# Interface edits in a nanobody against a HigA family antidote protein

The target is an addiction module antidote protein of the HigA family, from Leptolyngbyaceae: MTETRFNHLPLCDRPMPAAEVIKDMYMEDMSGAQLATAIDVSASTVSRMLNGKSALTPELAIKICAHIGGSPAVLMRIETEYRLAIAQLETDTSKIKPRELVTA

The starting nanobody, numbered sequentially along its chain, is: QVQLVETGGGLVQAGGSLRLSCVASGGTRSISSMGWFRQAPGKERDFVAGIITSTGDTYYQDSVKGRFTISRDNAKNTVYLQMNSLKPEDTAVYYCKARVYSGGLLGSGEAVWGRGTLVTVSS

Predicted complex (target, then binder):
């Protein structure tokens, strides 16, 4: 049910979390535990982010990119768009009306 | 099943340019990202560049940033790698990769790889 808004879209148009980008960049030759050690972060923190159980944070993005390269800003934009898409599926706005601007 | 075919490899002098193409066919609606990896003789396969289909966001290995550009033509299901200012260390077999999902948003994707195209950069 949580994916109803997206089910009409091809899979290639569905939103993707930053964790999948991070996996593409390093999971061919590095484990999450190795990444956690390299950036001095707990293994559970990295594991939760990589498995979708927690959002990528700006601090974690910076630490990850310092080790594996890439742009924290790009990762954060990807993550934000993903989290917004999920939130739009779960947030009912039908009773919220646009503000009417009487002076404009 | 998704299949990927790379073209555009060849021999080029240092400082030169090449454009690689990767054409995807078969079930391409299930592709969530595409990218390029390379493997030099005697080395492990390294990430080069990727592009996210839904947002168009690109990401690059630091060693190629500013020299290589990944792009996608959605109408042709084709991803390109424009390689400029080539160096001998860019010599490798370049592989196209697609991440293919079967029915979910997260975690269920599988990698599909092309057969590779050889790029040789002479000094």
């Amino acid at each position: 049910m949580t994916e109803t808004r997206f089910n009409h879209l091809p899979l290639c148009d569905r939103p993707m979390p930053a964790a999948e980008v991070i996996k593409d960049m390093y999971m061919e030759d590095m484990s999450g535990a190795q990444l956690a050690t390299a950036i001095d972060v707990s293994a559970s923190t990295v594991s939760r982010m990589l498995n979708g159980k927690s959002a990528l944070t700006p601090e974690l993005a910076i630490k990850i990119c310092a080790h594996i390269g890439g742009s924290p800003a790009v990762l954060m934009r990807i993550e934000t768009e993903y989290r917004l898409a999920i939130a739009q599926l779960e947030t009912d706005t039908s009773k919220i009306k646009p503000r009417e601007l009487v002076t404009a | 099943q998704v299949q990927l075919v790379e073209t555009g490899g060849g021999l080029v002098q240092a400082g030169g340019s090449l454009r690689l193409s990767c054409v995807a066919s078969g079930g391409t609606r299930s592709i969530s990202s595409m990218g390029w990896f390379r493997q030099a003789p005697g080395k492990e396969r390294d990430f080069v560049a990727g592009i996210i289909t839904s947002t168009g966001d690109t990401y690059y290995q630091d060693s190629v940033k500013g020299r290589f550009t990944i792009s996608r033509d959605n109408a042709k299901n084709t991803v390109y790698l424009q390689m400029n200012s080539l160096k001998p260390e860019d010599t490798a077999v370049y592989y196209c990769k697609a991440r293919v999902y079967s029915g979910g948003l997260l975690g269920s994707g599988e990698a599909v790889w092309g057969r590779g195209t050889l790029v040789t950069v002479s000094s």

All structures and binding effects described here are computed, and none is measured.

Mutant 1. Relative to the starting nanobody, S33->A in CDR1 is predicted to weaken the association with the target greatly. Binder S33 lies against target M16 and hydrogen-bonds to target D24. Alanine lacks the hydroxyl for that bond, and the mutant cannot be placed reliably on the target. So large an effect from one missing oxygen suggests that the bond helps position the nanobody. The parent sequence is kept.

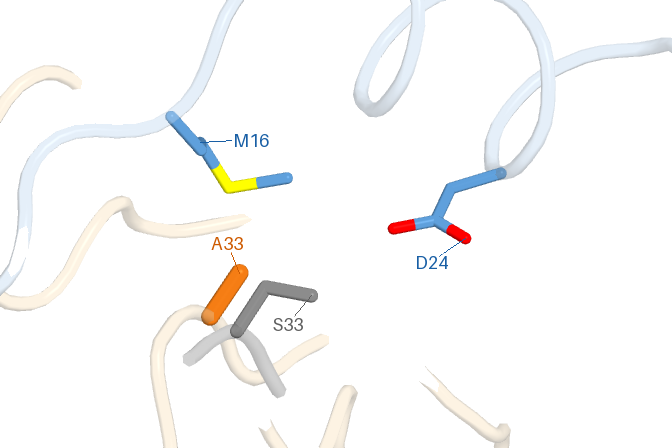
S33->A beside target M16 and D24, with the old side chain in gray, the new one in orange and target residues in blue. In every panel, a dashed line is a polar contact in that particular model; the discussion ignores those that don't recur across predictions.

Mutant 2. Applied together, S54->Q in CDR2 and R99->S in CDR3 yield a far looser binder in the prediction. In the parent sequence, S54 rests on target D13 and R99 forms a salt bridge with target D24. Serine cannot supply arginine's charge, and glutamine needs more room than the serine it replaces. Either change could be responsible, and no dependable model of the complex emerges to separate them. Both edits are dropped.

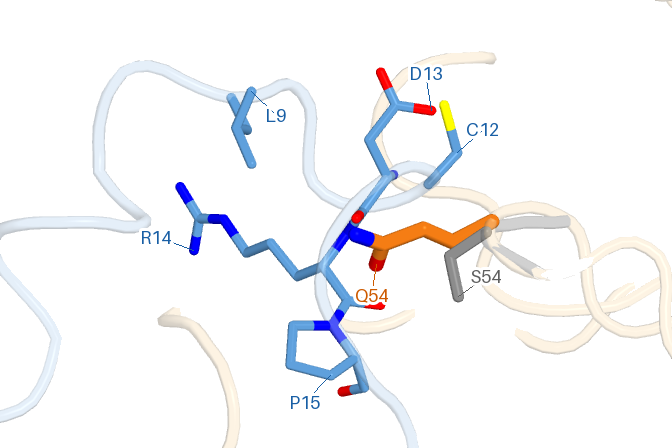
S54->Q, overlaid on the parent pose, near target D13, R14 and P15.

Mutant 3. The variant with S30->Y in CDR1 and I52->M in CDR2 shows much poorer predicted binding. Binder S30 touches target L11, while I52 sits against a hydrophobic patch formed by target M16, V21 and I78. Tyrosine adds considerable bulk, and methionine replaces a compact, branched side chain with a longer, flexible one. The mutant's binding mode is uncertain, so neither edit can be singled out. Neither is kept.

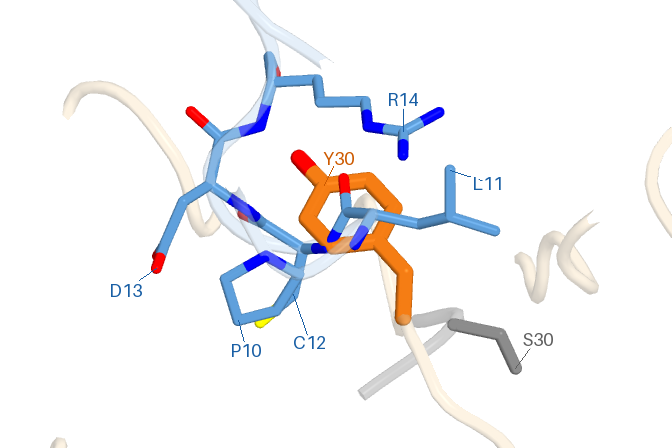
S30->Y, overlaid on the parent pose, near target P10, L11 and C12.

Mutant 4. Relative to the parent sequence, Y59->Q in CDR2 weakens the computed association. Binder Y59 covers target V21, D24 and M25 and hydrogen-bonds to D24. Glutamine can also form hydrogen bonds, but it offers little nonpolar surface to valine and methionine. No reliable pose is obtained, so the loss of hydrophobic packing is only a likely explanation. The edit is discarded.

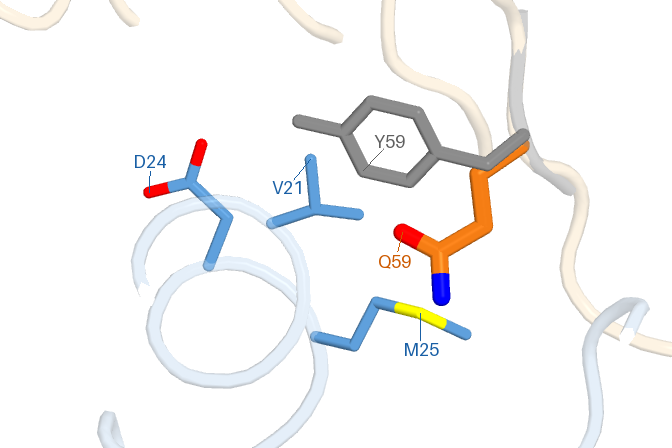
Y59->Q, overlaid on the parent pose, with target V21, D24 and M25.

Mutant 5. G104->S in CDR3, applied to this nanobody, is expected to yield a tighter binder. The glycine only grazes target E3 and L11, whereas the serine lies against E3 and hydrogen-bonds to it. A small polar residue appears to give the loop a hold on the target's N-terminal segment, and it may also restrain a backbone that glycine leaves flexible. This mutant becomes the parent sequence.

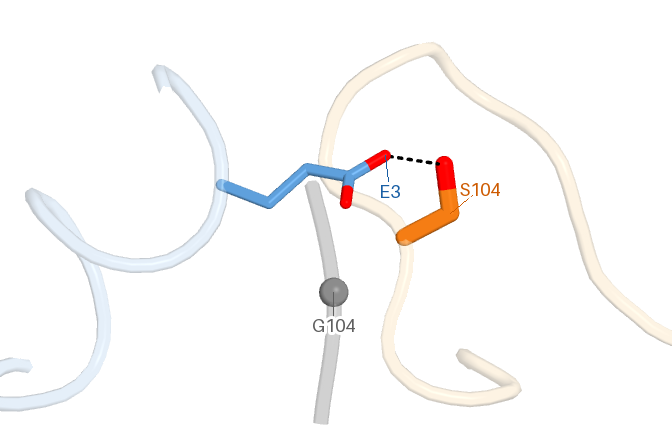
G104->S next to target E3.

Mutant 6. The variant with Y59->T in CDR2 and Y101->N in CDR3 shows far poorer modelled binding. In the parent sequence, Y59 still contacts target V21, D24 and M25, while Y101 leans on target R14 and hydrogen-bonds to the backbone of R14 and P15. Both rings give way to short polar side chains, which probably cover less of the target. The complex cannot be modelled with confidence, and the share of each edit is unknown. Both are dropped.

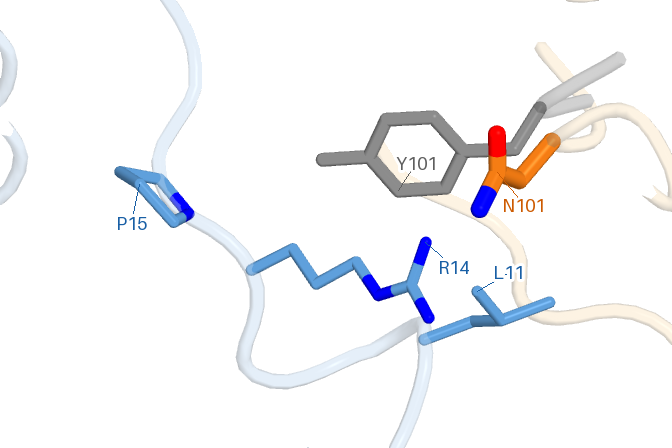
Y101->N, overlaid on the parent pose, near target L11, R14 and P15.

Mutant 7. Relative to the parent sequence, Y59->L in CDR2 and L106->Y in CDR3 together strengthen the predicted association. Binder L59 gives up the tyrosine's hydrogen bond to target D24 but nestles among target V21, M25, Y26, V74 and I78. Binder L106 only brushed target E3, P17 and Y82; Y106 rests on target P17, A19, N51 and G52, and its backbone hydrogen-bonds to target K23. Elsewhere, binder S33 gains a hydrogen bond to D24, and framework F47 and the Y60 backbone engage target Y26. Alongside the glutamine and threonine mutants, this suggests that position 59 depends more on hydrophobic surface than on hydrogen bonding, although the gain cannot be assigned to either edit alone. Both are carried forward.

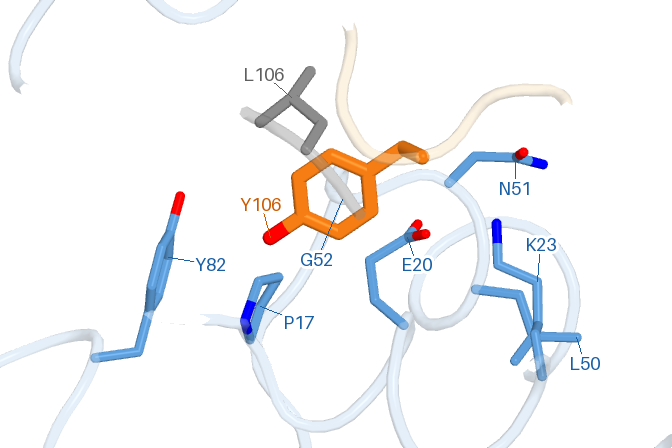
L106->Y, with the old binder overlaid on the new pose, near target P17, K23, N51 and G52.

Mutant 8. Y101->L in CDR3 yields a tighter binder in the model. In the current parent sequence, Y101 lies against target L11, and leucine keeps this contact, while binder Y106 gains one with target E20. An aliphatic side chain may fit against L11 more comfortably than the ring does, or it may let the loop settle differently; the contacts do not distinguish these explanations. The edit joins the parent sequence.

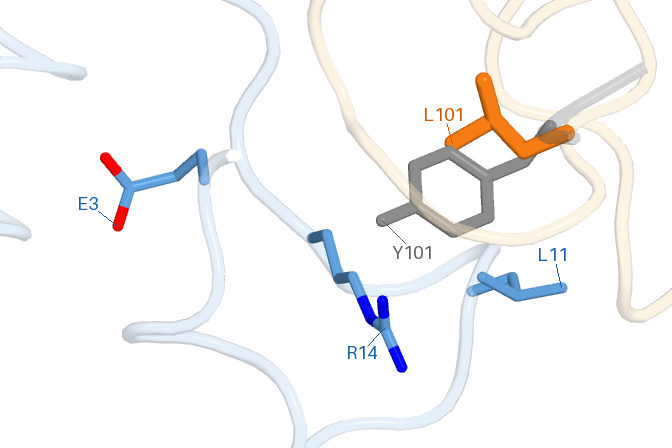
Y101->L among target E3, L11 and R14.

Mutant 9. The L105->S variant, altered in CDR3, shows better predicted binding. Binder L105 makes only glancing contact with target P15, P17, E20 and Y82, and S105 is just as lightly engaged, now with target M1 and T2. The neighboring binder S104 gains a hydrogen bond to target N7, while binder W113 loses contact with target E28. The benefit is probably indirect: replacing a poorly buried leucine may let the loop lie along the target's N-terminus. The edit is carried forward.

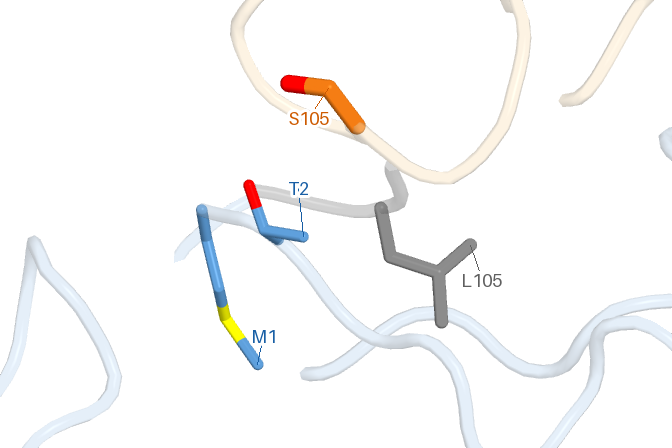
L105->S, with the old binder overlaid on the new pose, beside target M1 and T2.

Mutant 10. Relative to the parent sequence, R29->S in CDR1 leaves the predicted association about the same. Both residues form a backbone-to-backbone hydrogen bond with target C12. That bond does not involve the side chain, which plausibly explains why arginine's length and charge are dispensable. The parent sequence keeps R29.

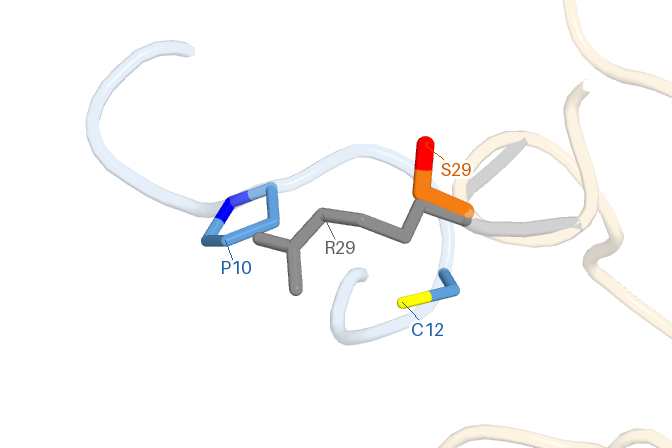
R29->S near target P10 and C12.

Mutant 11. Applied together in CDR3, L101->T and Y106->N are predicted to yield a looser binder. Binder T101 still touches target L11. In the parent sequence, Y106 now lies against target E3, M16, P17 and E20 and hydrogen-bonds to the backbone of target M1 and P15, whereas N106 only skims target T2. Binder G103 also loses its bond to target R14, and S104 loses its backbone bond to target E3 and its contact with T4. New contacts from binder F37 and W113 to target M25 and E28 do not compensate. The missing ring may undo the loop's hold, but T101 could also contribute. Neither edit is kept.

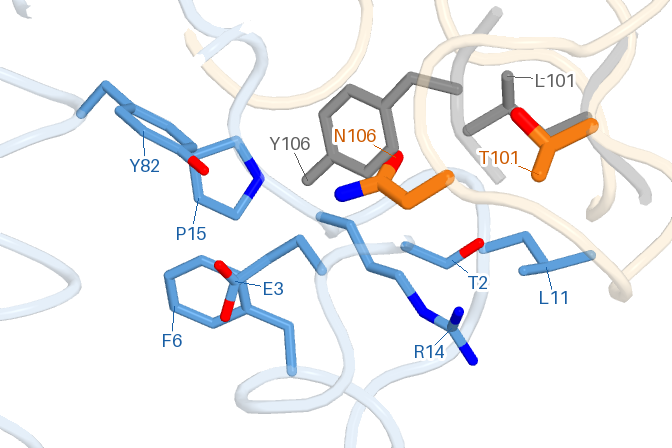
Y106->N and L101->T with target T2, E3, L11, R14 and P15.

Mutant 12. The I52->Y variant, altered in CDR2, shows much poorer computed binding. Binder I52 sits against target V21 and I78. Tyrosine reaches both and adds target M16, but the nanobody shifts on the target. CDR1 picks up contacts with target L9, L11 and R14 while losing the hydrogen bonds from binder R29 to target C12 and from binder S33 to target D24. The ring seems too large for this site, so that its extra contact comes at the expense of the surrounding fit. I52 is retained.

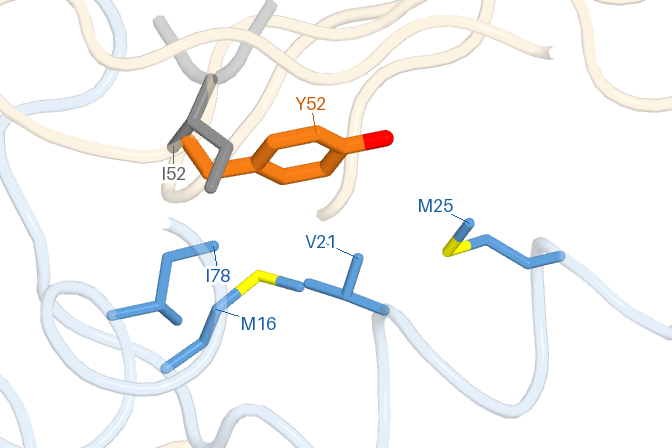
I52->Y against target M16, V21, M25 and I78.

Mutant 13. Relative to the parent sequence, R29->G in CDR1 sharply weakens the predicted association. The backbone bond to target C12 disappears, and G29 only grazes target L9 and P10. Binder V2 and S30 make new contacts nearby, but in CDR2, T53 leaves target C12 and L59 leaves target I78. Since serine is tolerated here, the loss of arginine's charge is an unlikely cause. Glycine's flexibility more probably disturbs the loop conformation that presents the backbone to C12. The edit is discarded.

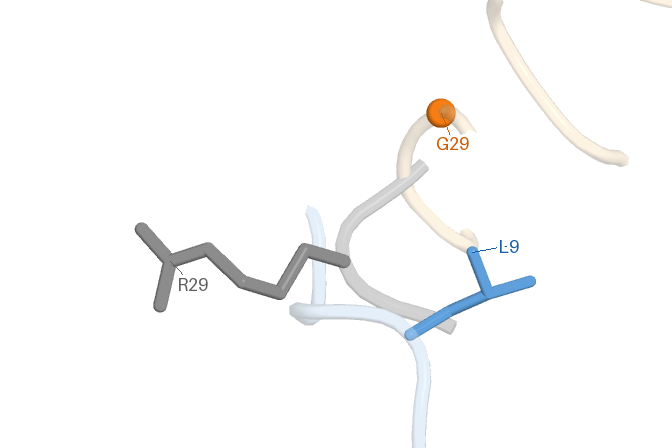
R29->G, with the old binder overlaid on the new pose, near target L9.

Mutant 14. G107->S in CDR3 yields a binder predicted to be roughly equivalent to the parent sequence. The glycine is in marginal contact with target M1 and E20, and the serine adds a hydrogen bond to the M1 backbone. A bond to a probably mobile, solvent-exposed chain end may do little more than replace one to water. The edit is not adopted.

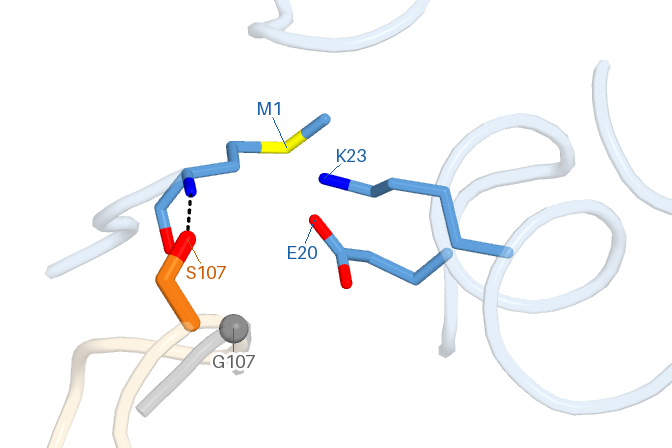
G107->S near target M1, E20 and K23.

Mutant 15. The R29->K variant, altered in CDR1, shows essentially unchanged predicted binding. Lysine preserves the backbone bond to target C12, as arginine and serine do. This supports the inference that the position needs a suitable backbone conformation more than a particular side chain. The parent sequence stands.

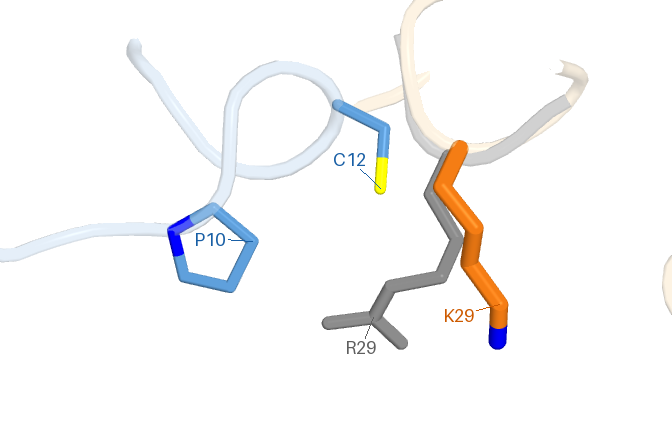
R29->K near target P10 and C12.

Mutant 16. Relative to the parent sequence, D57->H in CDR2 makes little difference to the modelled association. Binder D57 forms a salt bridge with target R77 and touches I78, but it also lies near the like-charged target E81. Histidine rests against all three and hydrogen-bonds to E81, while binder F37 and W113 gain contact with target E28. Losing the salt bridge appears to be offset by the new contacts and the relief of repulsion. D57 is retained.

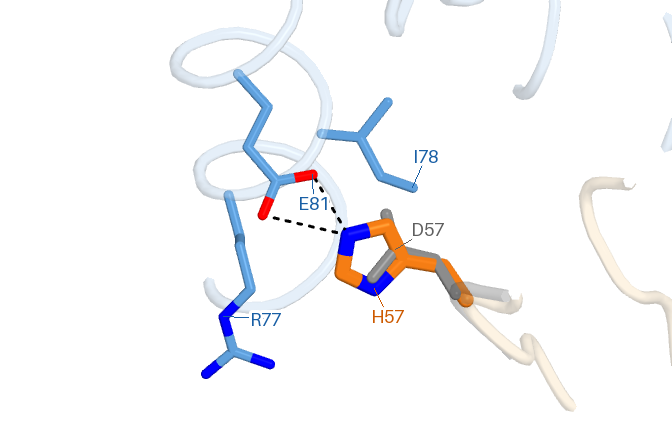
D57->H with target R77, I78 and E81.

Mutant 17. L101->N in CDR3 is expected to yield a looser binder. Asparagine still touches target L11, but its polar amide is a poor partner for a leucine. Binder S104 loses its contact with target T4 and its hydrogen bond to target N7, while binder R29, F37 and W113 gain contacts with target P10, M25 and E28, respectively. In line with the earlier substitutions at 101, a nonpolar residue here seems to support the loop's fit. The edit is dropped.

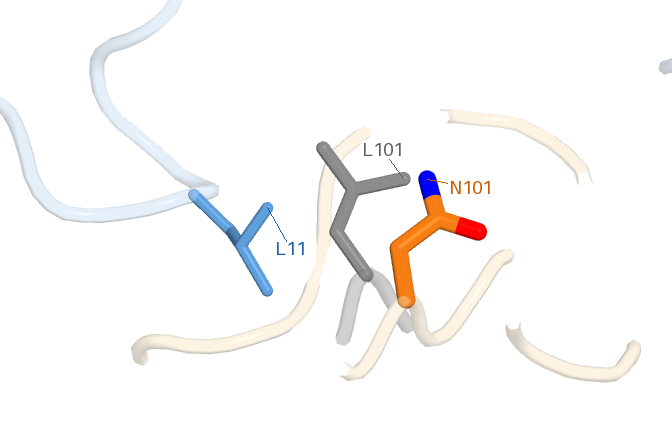
L101->N beside target L11.

The best design is mutant 9, which carries Y59->L, Y101->L, G104->S, L105->S and L106->Y. It is predicted to bind far better than the starting nanobody, and its interface is modelled with confidence.

Its sequence is: QVQLVETGGGLVQAGGSLRLSCVASGGTRSISSMGWFRQAPGKERDFVAGIITSTGDTLYQDSVKGRFTISRDNAKNTVYLQMNSLKPEDTAVYYCKARVLSGSSYGSGEAVWGRGTLVTVSS

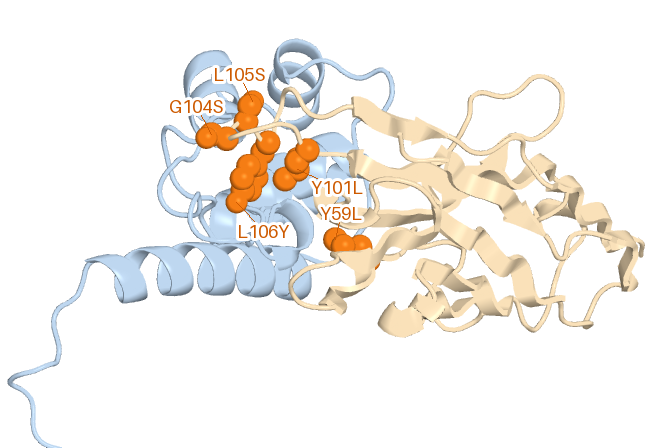
The final complex, with the target in pale blue, the binder in pale orange and the side chains that differ from the start as orange spheres.

The predictions favor a binder that covers the target's hydrophobic patch of V21, M25, Y26, V74 and I78 with medium-sized aliphatic side chains, here I52 and L59, flanked by F47. Beside this patch, target D24 is met by a small hydroxyl at binder position 33 and by the positive charges of K97 and R99, with K97 also reaching target E28. Of these three binder residues, only S33 is tested alone.

Along the target's N-terminal region, the predictions favor leucine at binder position 101 against target L11, and serine at 104 and 105, with S104 bonding to target E3 and N7. Tyrosine at 106 covers target M16, P17 and E20, although it is changed only in paired edits. Binder position 29 bonds to target C12 through its backbone and accepts arginine, lysine or serine, while positions 57 and 107 tolerate histidine and serine, respectively, without clear gain.

The changes to avoid, by these predictions, are removal of the hydroxyl at binder position 33, glycine at 29, a bulky ring at 52, and polar amides at 59 or 101. An added contact appears useful only when the surrounding fit survives it.